Interviewer: This site sets acidic side chains beside a small greasy patch, with polar groups and bare backbone between them. How can one antibody surface satisfy all of that?

Designer: It has to divide the work. Positive side chains can answer the acids, nonpolar or aromatic ones can cover the greasy patch, and well-placed polar groups can pair with the backbone. The difficulty is that these regions adjoin, so a side chain suited to one may sit badly against its neighbour.

Interviewer: The target is a heavy-metal-associated domain-containing protein from the Terrabacteria group, and the starting binder is an antibody Fv with a heavy chain (HC) and a light chain (LC). Residues are numbered sequentially along each chain, not by an antibody scheme.

Target sequence: MKKAIIENICCEGCAKDVKHVLENIYGVSSVSVSCEGGYALFDGFVSTEVIKSALADEGYRLVDIVKHRES

Starting binder: VH: EVQLQQSGPGLVKPSQTLSLTCAISGDSVSSTNAIWNWIRQSPSRGLEWLGRTFYIRRWNNDYAVSVKSRITINPDTSKNQFSLQLNSVTPEDTAVYYCARRPRDYSSNPPVRALDVWGQGTMVTVSS VL: QAVVTQPASVSGSPGQSITISCTGTSSDIGYFNYVSWYQQHPGKAPKLIIYEVSKRPSGISYRFSGSKSGNTASLTISGLQAEDEANYYCSSIPFSASFGGGTKVTVL

A model of the two together, with the target as the first chain:
Amino acid sequence: MKKAIIENICCEGCAKDVKHVLENIYGVSSVSVSCEGGYALFDGFVSTEVIKSALADEGYRLVDIVKHRES
Amino acid sequence: EVQLQQSGPGLVKPSQTLSLTCAISGDSVSSTNAIWNWIRQSPSRGLEWLGRTFYIRRWNNDYAVSVKSRITINPDTSKNQFSLQLNSVTPEDTAVYYCARRPRDYSSNPPVRALDVWGQGTMVTVSS
Amino acid sequence: QAVVTQPASVSGSPGQSITISCTGTSSDIGYFNYVSWYQQHPGKAPKLIIYEVSKRPSGISYRFSGSKSGNTASLTISGLQAEDEANYYCSSIPFSASFGGGTKVTVL
């Protein structure tokens, strides 16, 4: 599972929008978004540039993608 | 019903600043559910996106690389409009200029990610 | 430079179907379901006719349909009519309002 750190997630409406953006990328699954945390969790093999471009087009800035461990 | 009405001069001298405005009815320039764009069209270059302004936590602007050094897009919440300023124009900036809305509808699934409402267009000629 | 490529012109006879292609890469078309199509008659602003590959806004005829296969999106106009003679532009996300060069449709 990966964690995308994202600027401009301003409310639960923005969190829903980010979830829809990421879910509409081929190869991305299990998306959950934290408005307070400013991040999205997801599974899949997808390039950083694809995720960055999709988010930027909707008005969000990808800061970084890091590994996320459940423990 | 959302409508966009453009205004501004159609003739600009080289090296001067092109200024256009787009008045919005049926929506708000400060709505978090919309992104406000400027596009131009010329016979040689087709449709060319210039930039946008939108409000998420703060006012945000994105500009096309080709014009980034010369362009400013500003919202005006009191008049419910947004403007385009393009500095140091040349004859290559001669085009029809359009404003357009791009929705960010969080309540619908799937969201519309396209330019759904366009202004009427303003022909701008840059000539000495 | 253009991100997506369209043919310069397509022609058909009244009542026939025509298809306009919009070809890009996996990074602009293949991975995303966000292709849109615009119709423009001379002297008029562009009009949105298809969004998200295949969806029609309210008021757009069912004669207009869209599809995507791999890195190519397609607009099909069935039952071609004289009023369909116009320029057609595709646009793809993520490069906000990146337009194809346009396709002139001629009704013979």
């Amino acid at each position: 599972m990966k964690k995308a750190i994202i600027e401009n997630i301003c409310c639960e409406g923005c969190a829903k929008d980010v979830k829809h953006v990421l879910e509409n990328i081929y190869g991305v699954s299990s998306v959950s978004v934290s408005c307070e945390g400013g991040y999205a969790l997801f599974d899949g093999f997808v390039s950083t540039e694809v995720i960055k471009s999709a988010l930027a087009d909707e008005g969000y800035r990808l800061v970084d993608i890091v590994k996320h461990r459940e423990s | 019903e959302v409508q966009l009405q453009q205004s501004g001069p159609g003739l600009v001298k080289p090296s001067q600043t092109l200024s256009l405005t787009c008045a919005i009815s049926g929506d708000s320039v400060s709505s978090t559910n919309a992104i406000w764009n400027w596009i131009r069209q010329s016979p040689s270059r087709g449709l060319e996106w210039l930039g946008r302004t939108f409000y998420i936590r703060r006012w945000n602007n994105d500009y096309a690389v080709s014009v980034k050094s010369r362009i400013t897009i500003n919202p005006d919440t009191s008049k419910n409009q947004f403007s385009l300023q393009l500095n140091s124009v040349t004859p290559e900036d001669t085009a029809v200029y359009y404003c357009a809305r791009r929705p960010r509808d969080y309540s619908s699934n799937p969201p519309v990610r396209a330019l759904d409402v366009w202004g009427q267009g303003t022909m701008v000629t840059v000539s000495s | 430079q253009a991100v997506v490529t369209q043919p310069a012109s397509v022609s058909g006879s009244p009542g026939q179907s025509i298809t306009i292609s919009c070809t890009g890469t996996s990074s602009d078309i293949g991975y995303f379901n966000y292709v849109s199509w615009y119709q423009q008659h001379p002297g008029k602003a562009p009009k949105l006719i298809i969004y998200e590959v295949s969806k029609r806004p309210s008021g757009i005829s069912y004669r207009f349909s869209g599809s995507k296969s791999g890195n190519t999106a397609s607009l099909t106009i069935s039952g071609l009519q004289a009023e369909d003679e116009a320029n057609y532009y595709c646009s793809s996300i993520p490069f906000s309002a990146s337009f194809g060069g346009g396709t002139k449709v001629t009704v013979l």

What holds the starting complex together?

Designer: In the model, HC R102, R104 and R113 form salt bridges among the target's D17, D57 and E58. HC R52 and R57 H-bond to target backbone, and HC F54 and I56 pack on G59 and N8. On the other side, LC F32 covers the target's I25, V50 and A54, while LC Y34 packs on N24. All of this is computed, not measured: the structures are predicted, and every effect I describe rests on how a structure prediction model scores the interface.

Interviewer: Take HC D105G with LC G30Q. What did those residues do before?

Designer: Neither had a steady target contact. The variant is more likely to bind, by the model, and becomes the parent. The backbone of HC G105 now H-bonds to the target's D17, while LC Q30 only grazes Y26. Nearby, HC R104 packs on Y60, HC Y106 on K16, and LC N33 H-bonds to N24. Removing a negative charge near D17 may help, though the two edits are not separated.

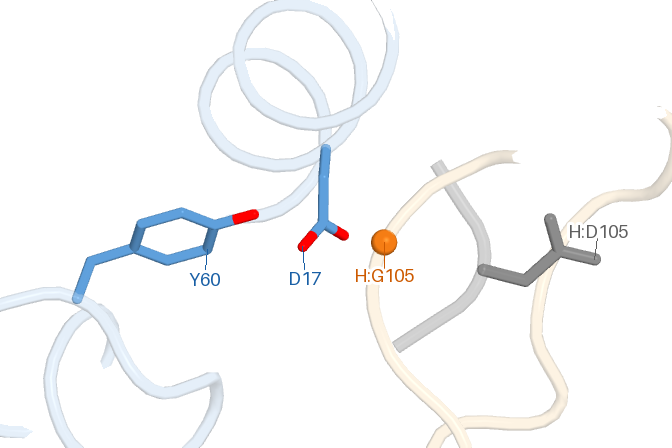
HC D105G, with the old binder laid onto the new pose: old side chain gray, new residue orange, and the target's D17 and Y60 blue. In every panel, a dashed line is a polar contact in that particular model; the text goes by what most predictions agree on, which may be fewer bonds.

Interviewer: Next come HC R52K, HC N60R and LC S96H together.

Designer: HC R52 H-bonds to the backbone of the target's A56 and D57, HC N60 brushes N8, and LC S96 brushes D57. This variant is much less likely to bind, by the model, so the parent stays. HC K52 keeps the D57 backbone bond and adds a salt bridge there, but loses A56. HC R60 gains an H-bond to N8, and LC H96 touches nothing steadily. LC F32 also stops packing on A54, and HC R113 on E58. Lysine may be a poorer stand-in for arginine's broader H-bonding group, but the contacts only partly explain so large a drop.

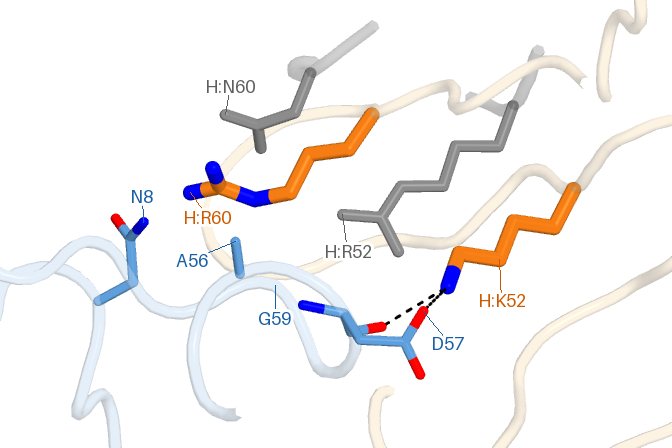
HC R52K and HC N60R, shown with the target's N8, A56, D57 and G59.

Interviewer: What about LC F32Y with LC S96H?

Designer: LC F32 packs on the target's I25, V50 and A54; LC S96 only skims D57. The modelled interface improves, and this variant is the new parent. LC Y32 keeps all the packing and adds an H-bond to the backbone of V50. LC H96 still just skims D57. The likely gain is a ring that stays on the greasy patch while its hydroxyl finds a polar partner, although LC S96H could contribute.

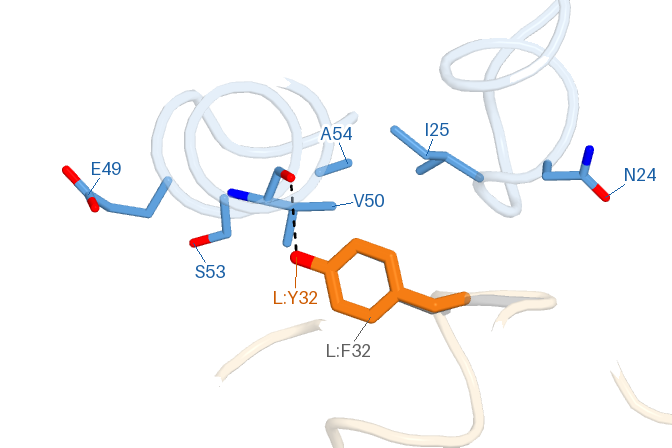
LC F32Y, shown with the target's N24, I25, E49, V50, S53 and A54.

Interviewer: Then HC P103Q and LC N33R.

Designer: HC P103 has no steady contact. LC N33 pairs backbone to backbone with the target's N24, makes a further H-bond to it and packs on it. The pair of edits is predicted to impair binding, and the parent is unchanged. LC R33 packs on N24 and Y26 but has lost both H-bonds, while HC Q103 merely grazes E58. A long charged side chain probably cannot replace the compact amide here.

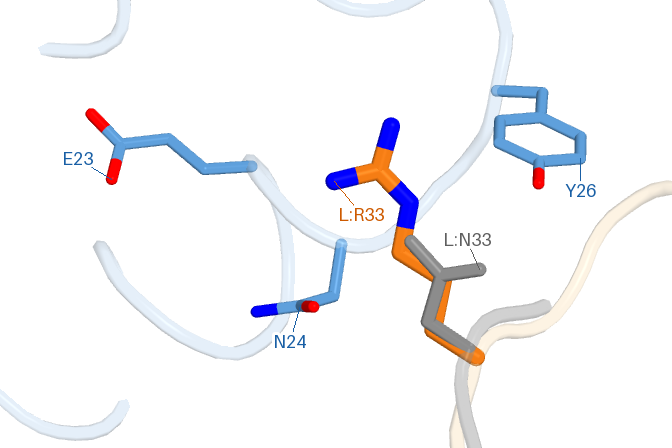
LC N33R, shown with the target's E23, N24 and Y26.

Interviewer: HC G105N and LC Y32R are the next edits.

Designer: HC G105 gives its backbone H-bond to the target's D17, and LC Y32 holds I25, V50 and A54. The variant underperforms badly in silico and is dropped. HC N105 only brushes D17. LC R32 gains a salt bridge with D57 and keeps A54, but gives up I25 and V50. LC N33's backbone pairing with N24, LC E52's H-bond to H20 and LC I93's packing on D57 also go, and HC R58 comes near the target's like-charged R61. A charge is probably a poor exchange for an aromatic ring on this patch.

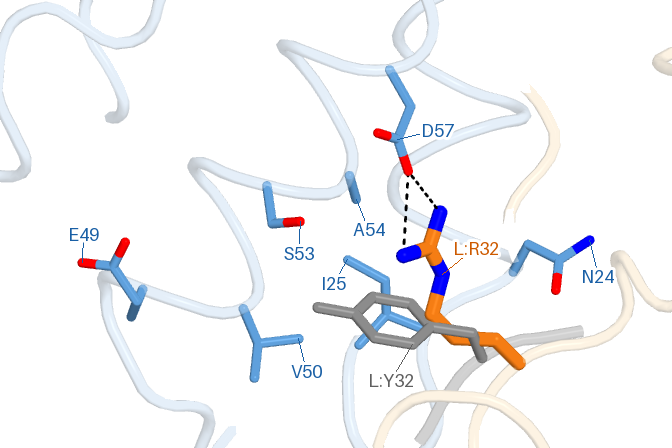
LC Y32R, shown with the target's N24, I25, E49, V50, S53, A54 and D57.

Interviewer: And a different aromatic, LC Y32W, alongside HC I35P?

Designer: LC Y32 has the packing and backbone bond already described; HC I35 lightly touches the target's D57 and E58. The predicted effect is strongly negative, so the parent stands. Neither new residue makes a steady contact, and LC N33 loses its H-bond to N24. Tryptophan may simply be too large for the place tyrosine fills, though HC I35P could share the blame.

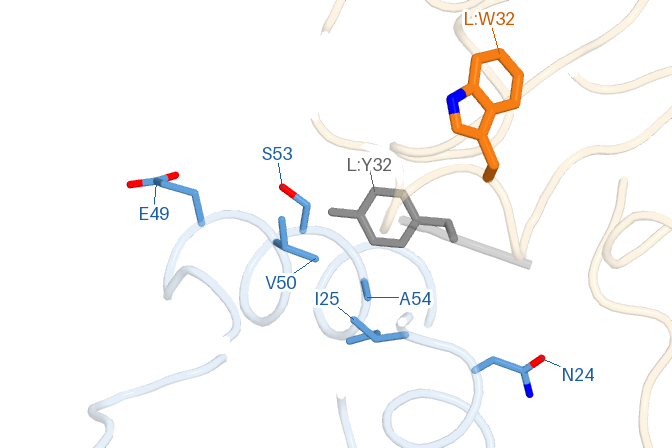
LC Y32W, shown with the target's N24, I25, E49, V50, S53 and A54.

Interviewer: Now HC I56Y with LC Y34L.

Designer: HC I56 packs on the target's N8 and G59, LC Y34 on N24. The modelled interface deteriorates, and neither edit is kept. HC Y56 actually gains contacts: an H-bond to the backbone of N8 and packing on N8, C10, C14 and Y60. HC R52 adds a salt bridge with D57. But HC R57 loses its bond to the backbone of I9 and its packing on C10, HC R104 leaves Y60, and LC L34 barely reaches N24. The bulkier tyrosine may disturb its arginine neighbours.

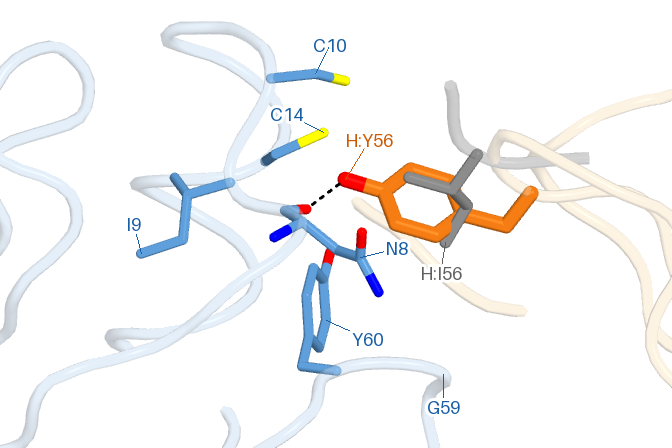
HC I56Y, shown with the target's N8, I9, C10, C14, G59 and Y60.

Interviewer: HC R113H, LC Y34N and LC I93Q come as a set.

Designer: HC R113 forms salt bridges with the target's D17 and E58 and both H-bonds to and packs on H20. LC Y34 packs on N24, LC I93 on A54 and D57. Together the edits make binding less likely, by the model, and the parent remains. HC H113 only grazes its old partners, LC N34 grazes D57, and LC Q93 trades packing for an H-bond to D57. HC G105 and LC N33 also lose their backbone bonds. Histidine is shorter and less reliably charged than arginine, which may matter among these acids.

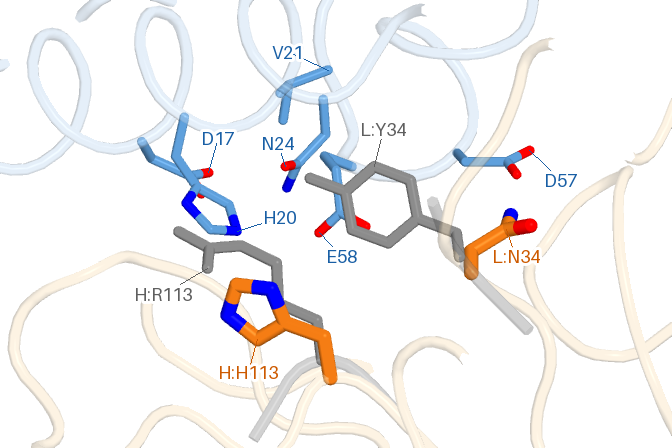
HC R113H and LC Y34N, shown with the target's D17, H20, V21, N24, D57 and E58.

Interviewer: What do LC Y31R and LC Y32G do?

Designer: LC Y31 pairs backbone to backbone with the target's Y26, beside LC Y32 on its greasy patch. The variant falls far behind the parent in silico and is set aside. LC R31 keeps the backbone pairing and adds packing on V50, but LC G32 only skims N24. LC N33's backbone pairing disappears, as do HC R104's contact with Y60 and HC R113's packing on H20. Glycine has no side chain to cover the patch, which is the likeliest loss.

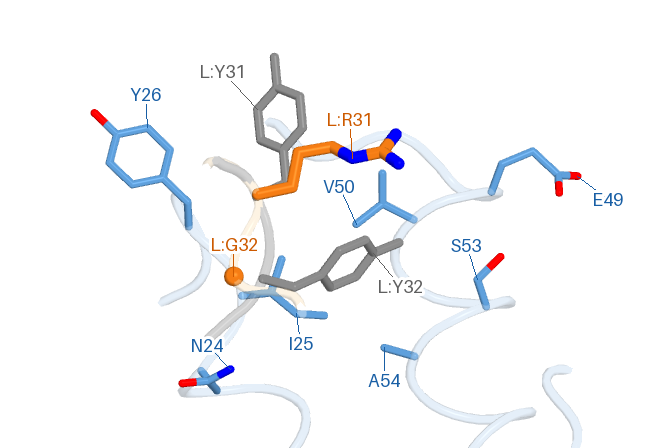
LC Y31R and LC Y32G, shown with the target's N24, I25, Y26, E49, V50, S53 and A54.

Interviewer: LC Y32R returns, this time with HC G105I.

Designer: The old contacts are LC Y32's hold on I25, V50 and A54 and HC G105's backbone H-bond to the target's D17. Binding is again predicted to be much impaired, and the parent does not change. HC I105 packs on G13 but loses the D17 bond. LC R32 repeats its earlier pattern, gaining D57 and losing I25 and V50. That fits the idea that this patch disfavors a charge, but position 105 changed both times, so the arginine is not isolated.

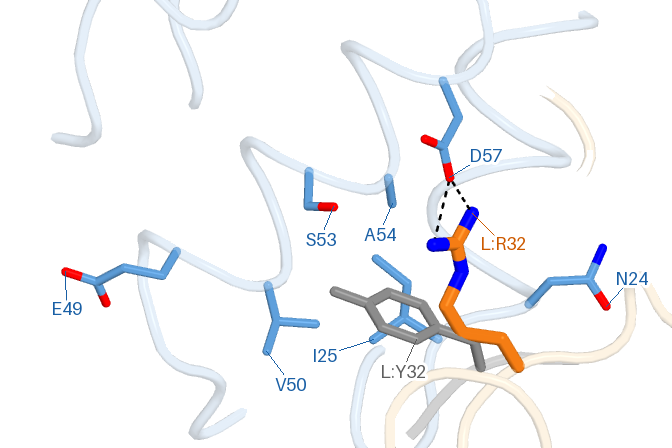
LC Y32R, from the variant with HC G105I, shown with the target's N24, I25, E49, V50, S53, A54 and D57.

Interviewer: Next, LC N33W and LC I93Y.

Designer: LC N33 holds the target's N24 through its H-bonds and packing; LC I93 packs on A54 and D57. By the model, this variant is far less likely to bind, and the parent holds. The whole pose shifts. LC Y93 gains H-bonds to D57 and to the backbone of S53 and A54, yet LC W33 packs only on Y26, and HC I56 leaves N8 and G59 for E58. Bulky tryptophan cannot reproduce asparagine's amide bonding, a plausible part of the cost.

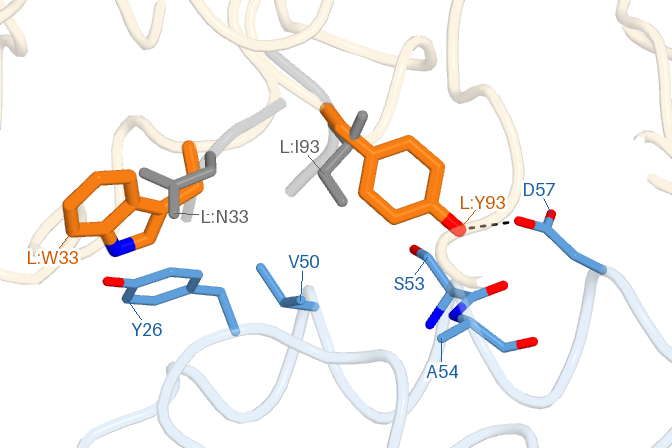
LC I93Y and LC N33W, with the old binder laid onto the new pose and the target's Y26, V50, S53, A54 and D57.

Interviewer: HC I35M and HC N60Q?

Designer: Both old residues make only light contact, HC I35 with the target's D57 and E58, HC N60 with N8. The predicted effect is neutral, and the parent is retained. HC M35 now packs on E58 and HC Q60 H-bonds to N8. The contacts do not explain why these additions bring no gain.

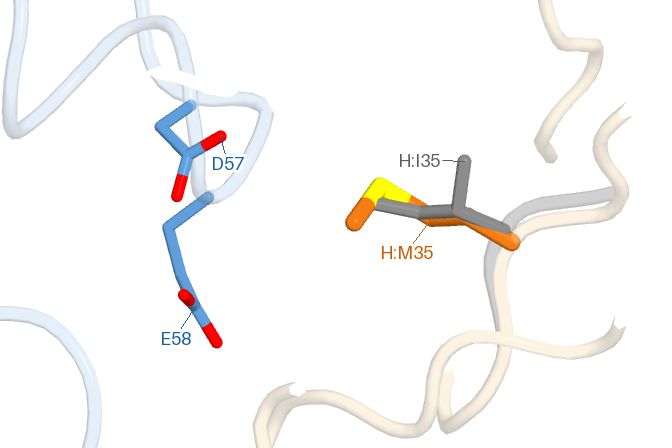
HC I35M, shown with the target's D57 and E58.

Interviewer: Two arginines change next, in HC R52D and HC R104S.

Designer: HC R52 H-bonds to the backbone of A56 and D57. HC R104 has a salt bridge with the target's D17, H-bonds to Y60 and to the backbone of E58, and packing on Y60. The modelled interface deteriorates severely; the parent stays. The model cannot place either new residue with confidence, so no new contacts can be read. Losing two positive charges, and adding a negative one near D57, is a likely reason.

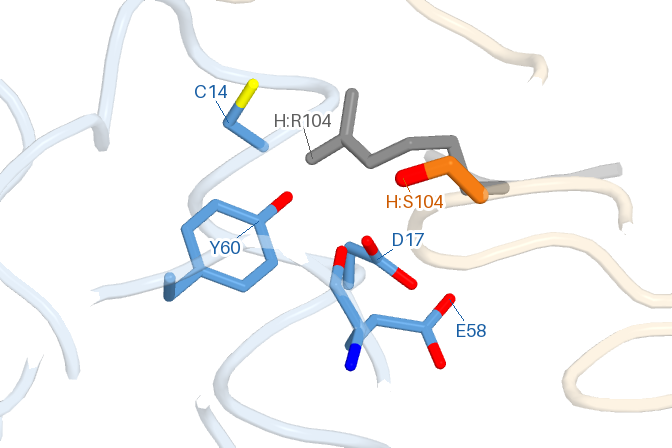
HC R104S, with the variant laid onto the earlier design's pose and the target's C14, D17, E58 and Y60.

Interviewer: Then larger rings: HC I56W, HC Y106W and LC N33Y.

Designer: HC I56 packs on N8 and G59, HC Y106 on G13, K16 and D17, and LC N33 bonds to the target's N24. The trio heavily underperforms the parent in silico, so none carries over. HC W56 packs on C14, G59 and Y60 and H-bonds to Y60. HC W106 reaches D17 and H20, with a backbone H-bond to D17. LC Y33 packs on N24, I25 and Y26 without the old H-bonds. HC R57 loses the backbone of I9, and HC R104 loses Y60. Added bulk may crowd out polar contacts, but no single edit can be blamed.

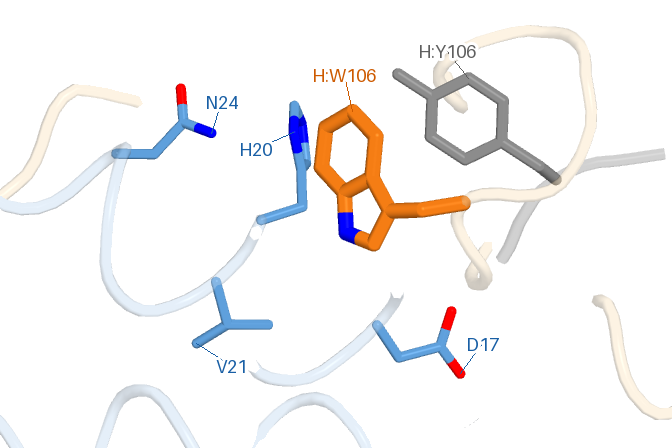
HC Y106W, with the old binder laid onto the new pose and the target's D17, H20, V21 and N24.

Interviewer: How about HC R57F, LC Y32N and LC I93V?

Designer: HC R57 H-bonds to the backbone of I9 and packs on C10; LC Y32 and LC I93 cover their usual nonpolar neighbours on the target. Binding is predicted to be far weaker, and the parent is kept. HC F57 packs on N8 and C10 without the H-bond, LC N32 finds no steady contact, and LC V93 keeps D57 but not A54. The backbone pairings of LC Y31 and LC N33 vanish too. Small, polar asparagine is probably a poor cover for the greasy patch.

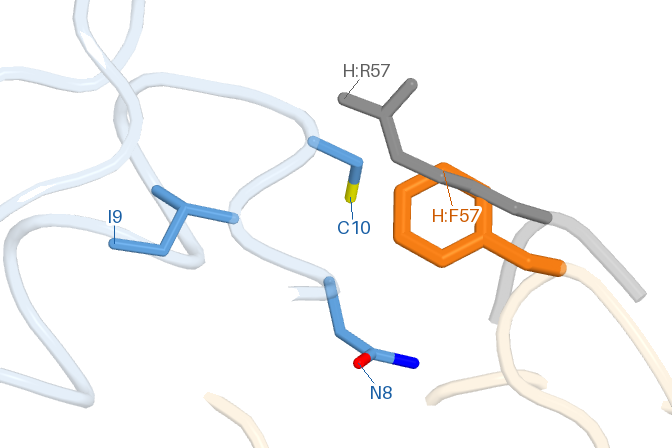
HC R57F, shown with the target's N8, I9 and C10.

Interviewer: HC I35L and LC Y34R follow.

Designer: HC I35 skims D57 and E58, and LC Y34 packs on the target's N24. The model sees essentially no difference, so the parent is left as it was. LC R34 forms salt bridges with D57 and E58, while HC L35 skims D57. Against that, HC R104 leaves Y60, HC G105 loses its backbone bond to D17, and HC R113 no longer packs on H20. The new charge pairs may be offset by those losses.

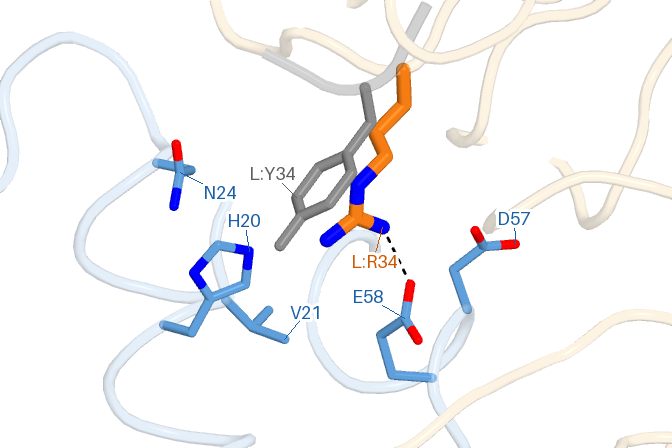
LC Y34R, shown with the target's H20, V21, N24, D57 and E58.

Interviewer: Now HC N60R, LC Y31N and LC Y34F.

Designer: HC N60 brushes N8, LC Y31 pairs with the backbone of the target's Y26, and LC Y34 packs on N24. The variant outperforms the parent in silico and replaces it. HC R60 H-bonds to N8, LC N31 keeps its backbone pairing and packs on V50, and LC F34 packs on V21 as well as N24. HC R57's bond to I9 and HC R104's packing on Y60 are lost. Phenylalanine's nonpolar ring suits V21, though the three edits share the credit.

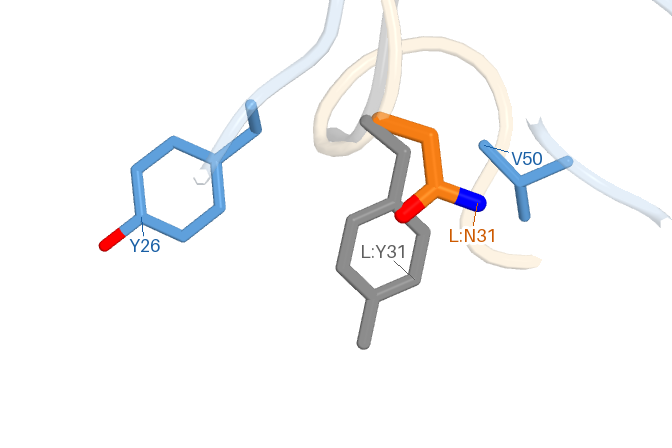
LC Y31N, shown with the target's Y26 and V50.

Interviewer: And HC R60H with LC Y32K?

Designer: HC R60 H-bonds to the target's N8, and LC Y32 still sits on I25, V50 and A54. The predicted effect is strongly negative, and the parent survives. HC H60 only grazes N8. LC K32 keeps V50 and A54 and H-bonds to S53, but loses I25 and the backbone bond to V50. HC R104 regains Y60 yet loses its salt bridge with D17. A charged amine is probably a weaker cover for this patch than tyrosine's ring.

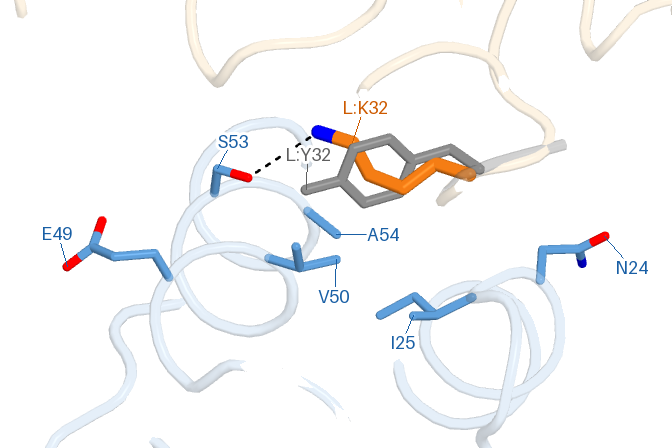
LC Y32K, shown with the target's N24, I25, E49, V50, S53 and A54.

Interviewer: Which design stands as the overall best?

Designer: The parent from the HC N60R, LC Y31N and LC Y34F variant. It also carries HC D105G, LC G30Q, LC F32Y and LC S96H, and the model rates it far more likely to bind than the start. Whether it really binds is unknown.

Best design: VH: EVQLQQSGPGLVKPSQTLSLTCAISGDSVSSTNAIWNWIRQSPSRGLEWLGRTFYIRRWRNDYAVSVKSRITINPDTSKNQFSLQLNSVTPEDTAVYYCARRPRGYSSNPPVRALDVWGQGTMVTVSS VL: QAVVTQPASVSGSPGQSITISCTGTSSDIQNYNFVSWYQQHPGKAPKLIIYEVSKRPSGISYRFSGSKSGNTASLTISGLQAEDEANYYCSSIPFHASFGGGTKVTVL

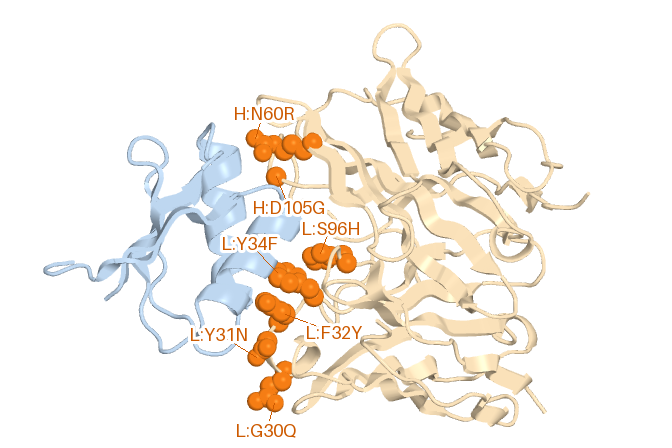
The whole final complex, with the target pale blue, the binder pale orange, and side chains that differ from the start as orange spheres.

Interviewer: What, then, does this target want from a binder?

Designer: The predictions favor arginines on the heavy chain facing the target's D17, D57 and E58. Changes at HC 52, 104 and 113 all score worse, though always alongside other edits; HC R102 is never varied. At LC 32 they favor tyrosine: arginine, lysine, tryptophan, glycine and asparagine all fall far behind, again in company. Asparagine suits LC 33, where arginine, tryptophan and tyrosine each lose H-bonds to N24.

At LC 34, phenylalanine appears in a better variant and arginine in a neutral one, while leucine and asparagine appear in worse ones. Isoleucine looks preferable to larger rings at HC 56, and also to the replacements tried at LC 93. Glycine at HC 105 offers a backbone bond to D17. HC 60 can reach N8 with a long polar side chain, but that alone promises little, and HC 35 tolerates methionine or leucine.

What to avoid is charge or excess bulk on the patch formed by I25, V50 and A54, and the loss of positive charge opposite the acids. Nor should contacts simply be counted: several variants gain new ones and still score worse, often as established bonds nearby are lost.